The target was the trigger factor C-terminal domain-containing protein from Eubacteriales.

Target sequence: MIDREDALRKFVEEYEIEVPASLVENEYDFIVLNTRHMMHYDSLSGGGHHPNLEAELSEQEEDMRVAAHYELKSELVLKAVIKEQEISVSRDELEQEALAMARRQNVTMEQIIMFFGEDLAMLERDIKQQKAINWICEQIDSA

Starting minibinder sequence: MSYREELLELYKKFPGGSAEIQLRKKLLLVKIIMEEKGVSDEEANEIIDDSGMTLEEASFKVLFQ

Folding the sequences together gives this model.
């Protein structure tokens, strides 16, 4: 059967949703900035030499624009699935995942709360997205 | 591998990443600051939080210096 990454990509590419051009441009700018940082970092670490970094970025422009569009669209699709399927996370689920994370990272629950806040909103978003991806994969497999 | 190298590799592999990846990035940045400035965990966290920078901004400022 199709793997999870391919299932998600197929579903996202086929999903009919408006993808605002301005938000795609913002995502593209982020990808360019990150790529520039990694090239600079490679130069500092002695791993790579980028004497014409801007030309290298220009060569990757179309690929980065395609990636930006997909990344933004996948975010919008996941939000839509979460809403349409009424995906939720109980407080008990959220706290159990936070405790598991604390064990994995060898930190206290207090440190988890300091980083994420008492509402654990970033973790809740991650769990909802994971549940949405699971739902998507189930649709593709049953189709 | 030093904390600096670990943080760099983490950004290379996961430019953004999940909530857990963001936590790992923060923990590594705190360790770097503790080691280089000779401050406690709590003081390092306060330095980052009071800076007004995002985690990514603070990380790259430290890594580029």

Every structure and binding outcome here came from computation, and nothing was measured.

The first variant carried E56K. Binder E56, in helix 4, only grazed target F30 and N34. With E56K, the predicted affinity for the target fell. The lysine made a hydrogen bond to N34, so the contacts did not explain the decline. The starting design remained the incumbent, the best design so far.

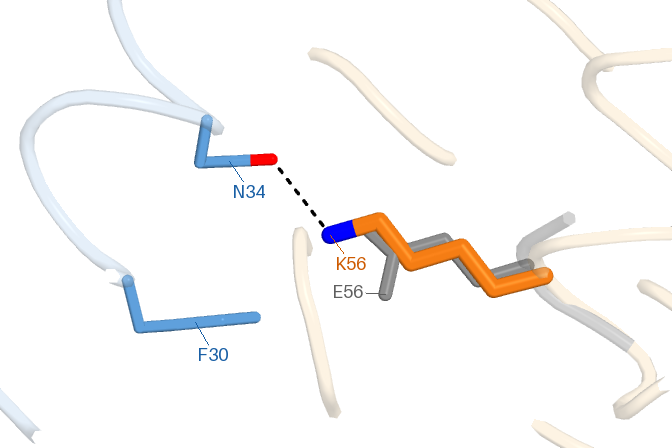
E56K near target F30 and N34, with the old side chain in gray, the new one in orange and target residues in blue. Dashes in these pictures mark polar contacts in a single prediction; only those that persist from model to model count as bonds in the text.

S18G removed the side chain of a serine in the binder loop before helix 2, where it brushed target D126. Introducing it left the predicted affinity about the same. The glycine stayed just within reach of D126, and neighboring binder A19 gained packing against target L123 and D126. The serine side chain probably contributed little. The edit was not carried forward.

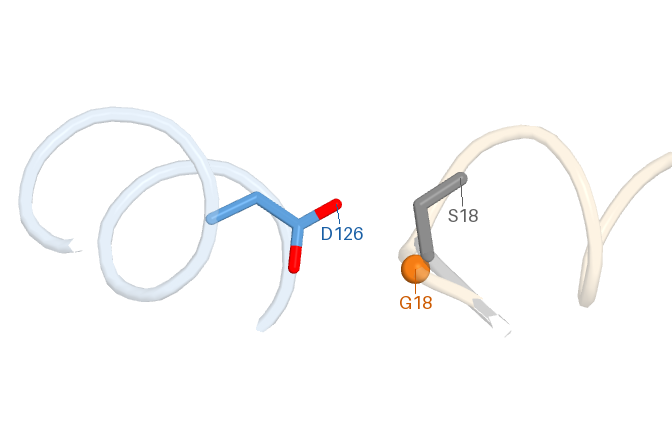
S18G beside target D126.

The next variant paired L8M with E20I. Binder L8, in helix 1, rested on target Y41. Binder E20, in helix 2, formed a salt bridge with target R104, hydrogen-bonded to Q105 and packed against M101 and Q105, though it also lay near the like charge of E97. The pair was predicted to be strongly destabilizing for binding, and no reliable complex emerged. Isoleucine could make neither of the glutamate's polar interactions, a plausible cause, but this variant could not separate the two edits. Both were dropped.

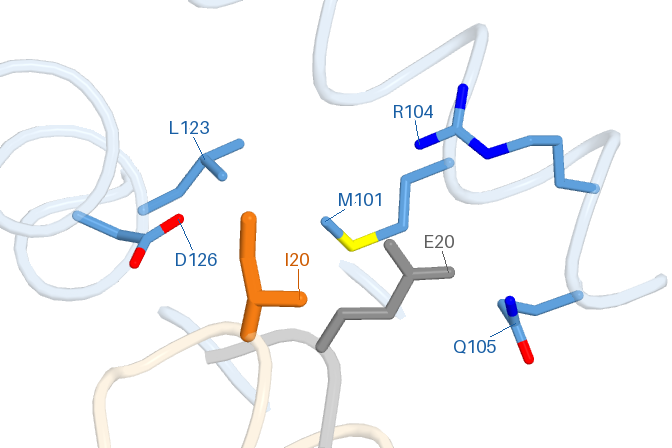
E20I with target M101, R104, Q105, L123 and D126.

E20M, made alone, replaced the same glutamate beside target R104 and Q105. It was flagged as probably far looser than the incumbent, and the binder could not be placed with confidence. Methionine is long and flexible enough to pack much as a glutamate does, but has no charge and hydrogen-bonds poorly. This suggested that the carboxylate mattered, whatever the cost of having target E97 nearby.

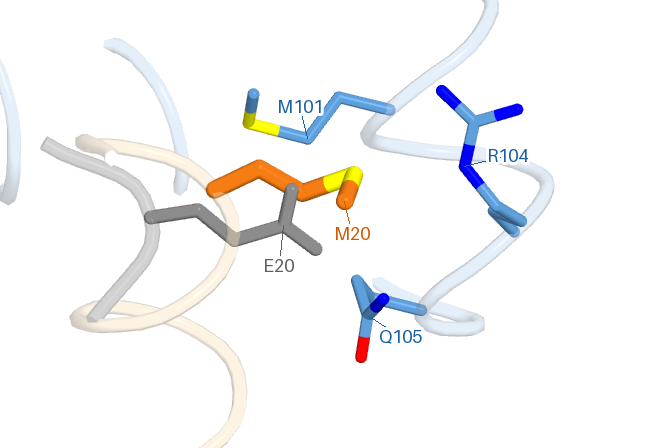
E20M with target M101, R104 and Q105.

L8F and E20G put an aromatic ring at the binder position facing target Y41 and removed the side chain that paired with target R104. With these edits, the predicted affinity fell steeply, and the model settled on no dependable binding mode. Glycine gave up the salt bridge and side-chain packing, and it also tends to weaken helices. That may have been enough, so the effect of L8F remained unknown.

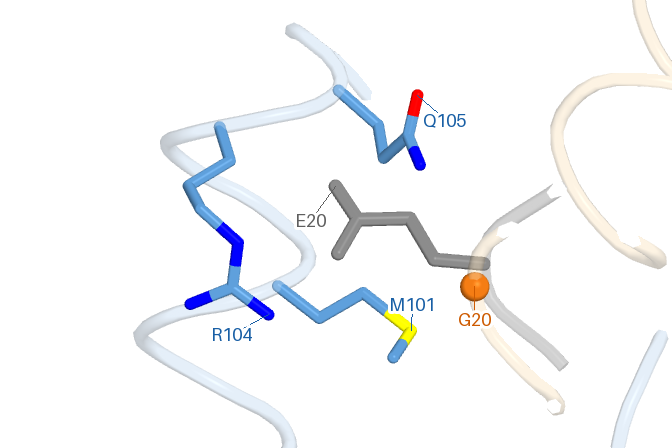
E20G with target M101, R104 and Q105.

F64L changed a residue near the end of binder helix 4, where the phenylalanine lay against target H37. Introducing it increased the predicted affinity. The leucine packed against H40, Y41 and L44 instead, further along the same target helix. A smaller, branched side chain apparently suited that largely hydrophobic patch better than a flat ring did. This variant became the incumbent, and later variants all carried F64L.

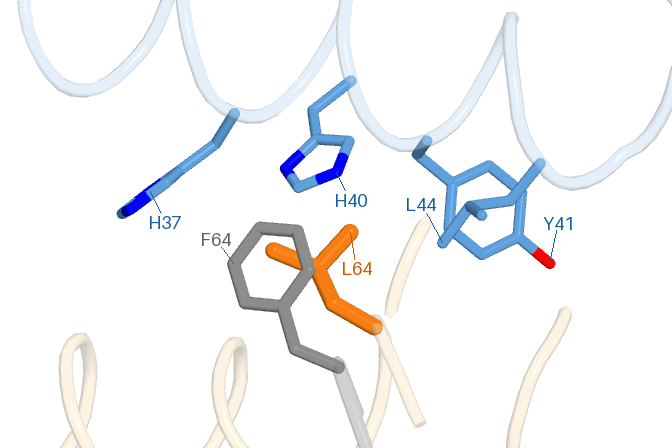
F64L with target H37, H40, Y41 and L44.

Y11L and E20R came next. Binder Y11, in helix 1, made only glancing contact with target N34 and M38, while E20 still held its salt bridge to target R104. The computed verdict was strongly destabilizing for binding, with no trustworthy pose. Arginine might have paired with target E97, but it also brought a positive charge to the position facing R104. Losing the carboxylate was again the likely problem, although Y11L was not tested separately. Neither edit was kept.

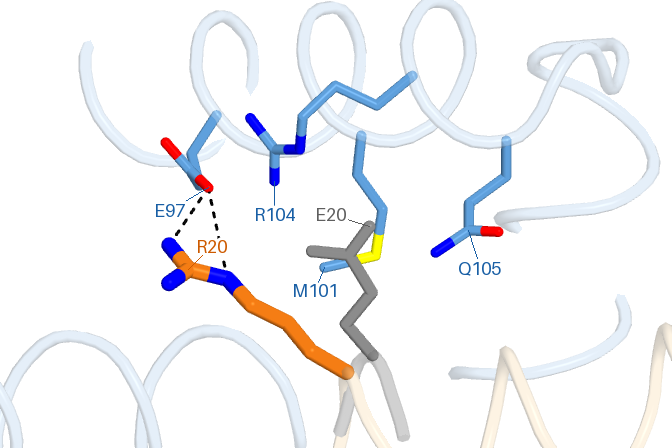
E20R with target E97, M101, R104 and Q105.

E56R returned to binder helix 4, where the incumbent's glutamate now packed against target H37 and hydrogen-bonded to it. The variant was flagged as probably indistinguishable from the incumbent in affinity. The arginine packed against L33, N34 and H37 and hydrogen-bonded to the latter two, so it may simply have replaced what the glutamate offered. Since lysine had fared worse, albeit before F64L, charge alone did not seem to govern this position. E56 was retained.

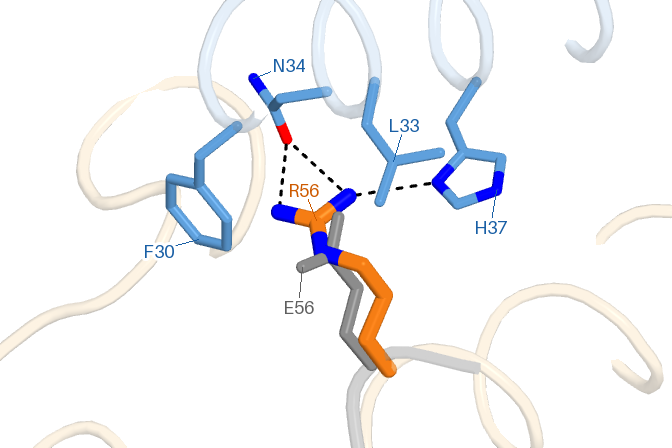
E56R with target F30, L33, N34 and H37.

L27F enlarged a leucine in binder helix 2 that sat against V107, in a loop of the target. With L27F, the modelled affinity fell. The phenylalanine still touched V107 and found no new partner. A rigid ring may have fitted this small hydrophobic contact less well than an aliphatic side chain, and the leucine stayed.

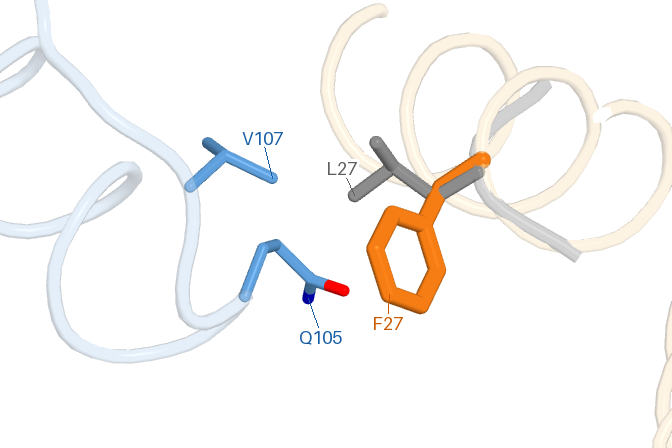
L27F with target Q105 and V107.

E20K and L23V altered adjacent turns of binder helix 2. E20 paired with target R104, and L23 nestled among target M101, Q105, F115 and F116. Introducing both sharply decreased the predicted affinity and left the binder's placement uncertain. Lysine reversed the charge facing R104, while valine shortened the reach into a hydrophobic patch and is less favorable in a helix. Either could have contributed, and both were discarded.

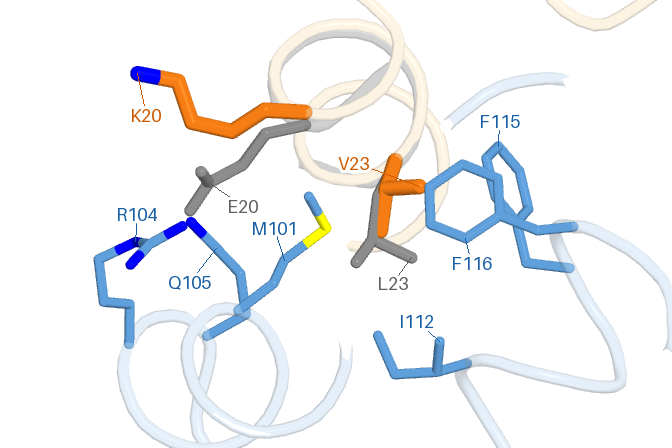
E20K and L23V laid onto the earlier design's pose, with target M101, R104, Q105, I112, F115 and F116.

Another variant combined K12M with L23G. Binder K12, in helix 1, leaned on target M38; its starting salt bridge to target D42 was absent in the incumbent. L23 filled the patch around target M101 and F115. The combination was predicted to be severely destabilizing for binding, and it yielded no credible complex. Stripping away the leucine side chain probably emptied that patch, but a share for K12M could not be excluded. The incumbent stood.

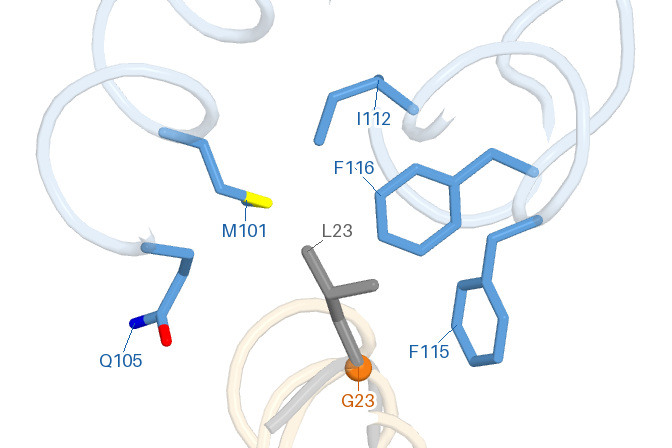
L23G laid onto the earlier design's pose, with target M101, Q105, I112, F115 and F116.

A19Y placed a large ring near the start of binder helix 2. The alanine there packed against target F116 and M122, and its backbone hydrogen-bonded to target D126. The variant was flagged as probably much looser than the incumbent. The tyrosine kept those contacts and added packing against R125 and D126, and the backbone of binder E20 also bonded to D126. However, binder E20 and L23 both lost their packing against target Q105. The extra bulk seemed to have shifted the helix, trading well-fitted contacts for less useful ones.

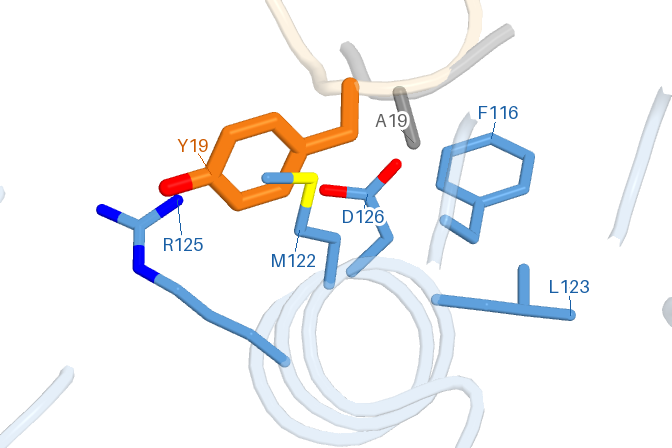
A19Y with target F116, M122, L123, R125 and D126.

S18I and L27Y enlarged the binder loop serine that skimmed target D126 and the helix 2 leucine on target V107. With the two together, the predicted affinity declined. The isoleucine packed against D126, a poor chemical match for a nonpolar group, and the tyrosine remained on V107. The result echoed L27F and was consistent with an aromatic ring being unwelcome there, though S18I may also have played a part. Neither was adopted.

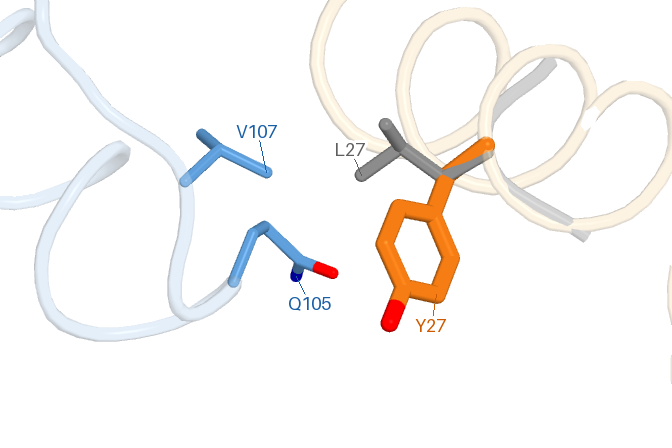
L27Y with target Q105 and V107.

K26L and L27I changed consecutive residues in binder helix 2, which contacted target F115 and V107 respectively. Introducing them left the computed affinity essentially unchanged. The new leucine packed against F115, and the isoleucine touched Q105 as well as V107. Unless the edits offset each other, the lysine was probably useful mainly for its hydrocarbon stem, and position 27 tolerated another aliphatic residue of the same size. The incumbent was kept.

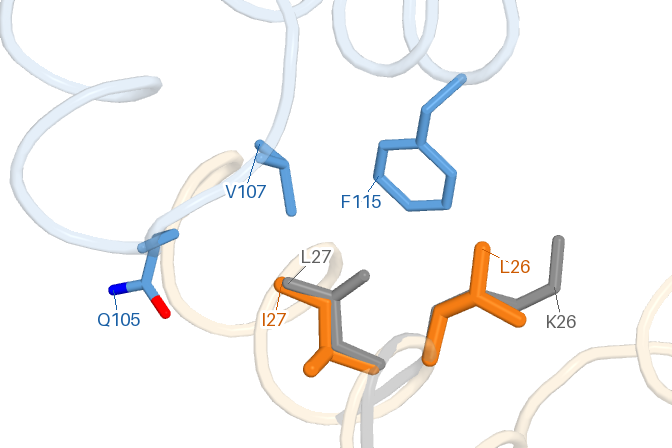
K26L and L27I with target Q105, V107 and F115.

P15K was combined with A19L. Binder P15, in the loop after helix 1, lay against target F30 and N34, while A19 sat by target F116, M122 and D126. The prediction for this pair was strongly destabilizing for binding. The lysine made only faint contact with F30 and N34. The leucine packed against F116, M122, L123 and D126, but the backbone hydrogen bond to D126 was gone. Crowding at position 19 would agree with A19Y, and losing the proline's packing and rigidity may have added to the cost. Both edits were set aside.

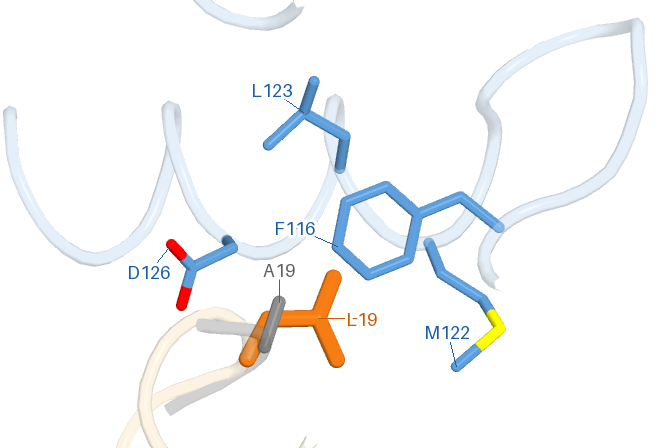
A19L with target F116, M122, L123 and D126.

E56A truncated the binder helix 4 glutamate that packed against and hydrogen-bonded to target H37. It was flagged as probably far looser than the incumbent. The binder adopted a different pose, with the alanine against target F116 and its backbone bonded to D126, where binder A19 had been. These contacts reflected a wholesale rearrangement. A long polar side chain at position 56 may have helped to define the original pose, although the lysine result suggested that not just any would do. The edit was not kept.

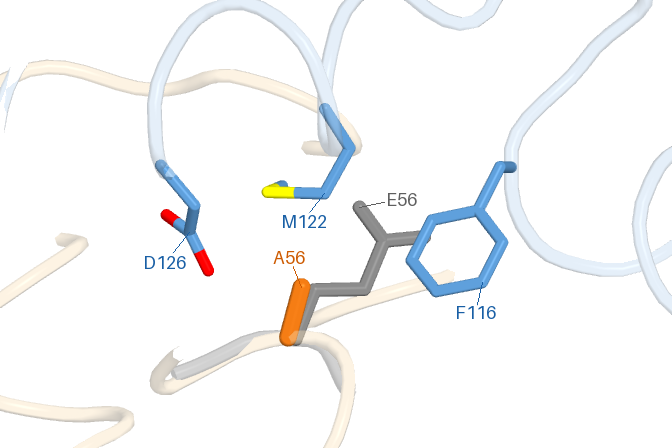
E56A, with the old binder laid onto the new pose and target F116, M122 and D126 drawn.

L8I and G16H were made together. Binder L8 packed against target M38 and Y41 from helix 1, and G16, in the following loop, scarcely reached target F30. With these edits, the predicted affinity rose. The isoleucine kept the leucine's partners, while the histidine hydrogen-bonded to target E27 and packed against E27, F30 and E71. A ring able to donate a hydrogen bond plausibly suited this acidic and aromatic surface, but no variant isolated either edit. Both were carried forward.

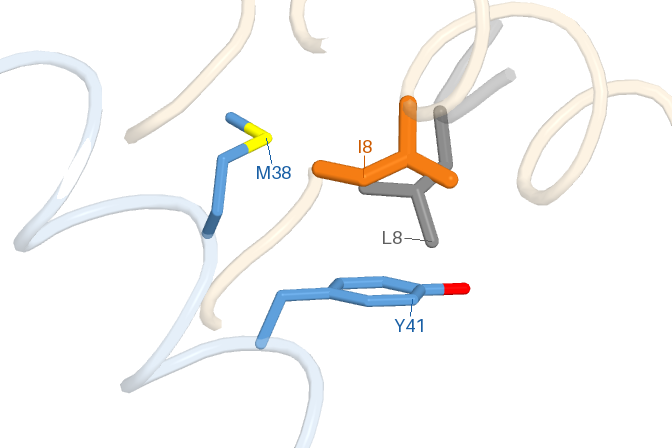
L8I with target M38 and Y41.

That variant, carrying L8I, G16H and F64L, was the best overall. It was predicted to bind far better than the starting design, and its interface was modelled with confidence.

Final sequence: MSYREELIELYKKFPHGSAEIQLRKKLLLVKIIMEEKGVSDEEANEIIDDSGMTLEEASFKVLLQ

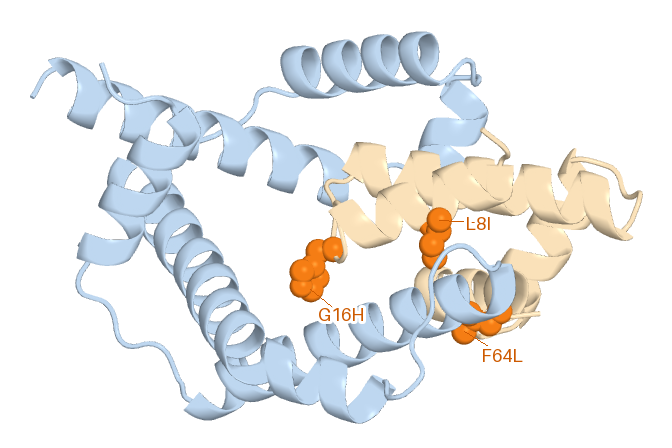
The final complex, with the target in pale blue, the binder in pale orange and side chains that differ from the start as orange spheres.

The predictions favored a binder that engaged two regions of this target. At the first, binder helix 2 did best with glutamate at position 20, paired with target R104 and Q105; every variant that replaced it lost a reliable pose. Small A19 suited the space by target F116 and M122, with its backbone bonded to D126. L23 covered target M101, F115 and F116, though its replacements were tested only alongside other edits. Position 26 appeared to accept lysine or leucine against target F115, and position 27 leucine or isoleucine against target V107.

At the second region, the predictions favored leucine at binder position 64 against target H40, Y41 and L44, and glutamate or arginine at position 56 near target H37. The best design also placed binder I8 on target M38 and Y41, P15 on F30 and N34, and H16 by E27 and E71, with I8 and H16 supported only as a pair. Binder K12, Q22, F60 and L63 added packing whose individual value was untested. The predictions argued against removing or reversing the charge at position 20, adding bulk at 19, shrinking 23, placing aromatic rings at 27, and using alanine or lysine at 56.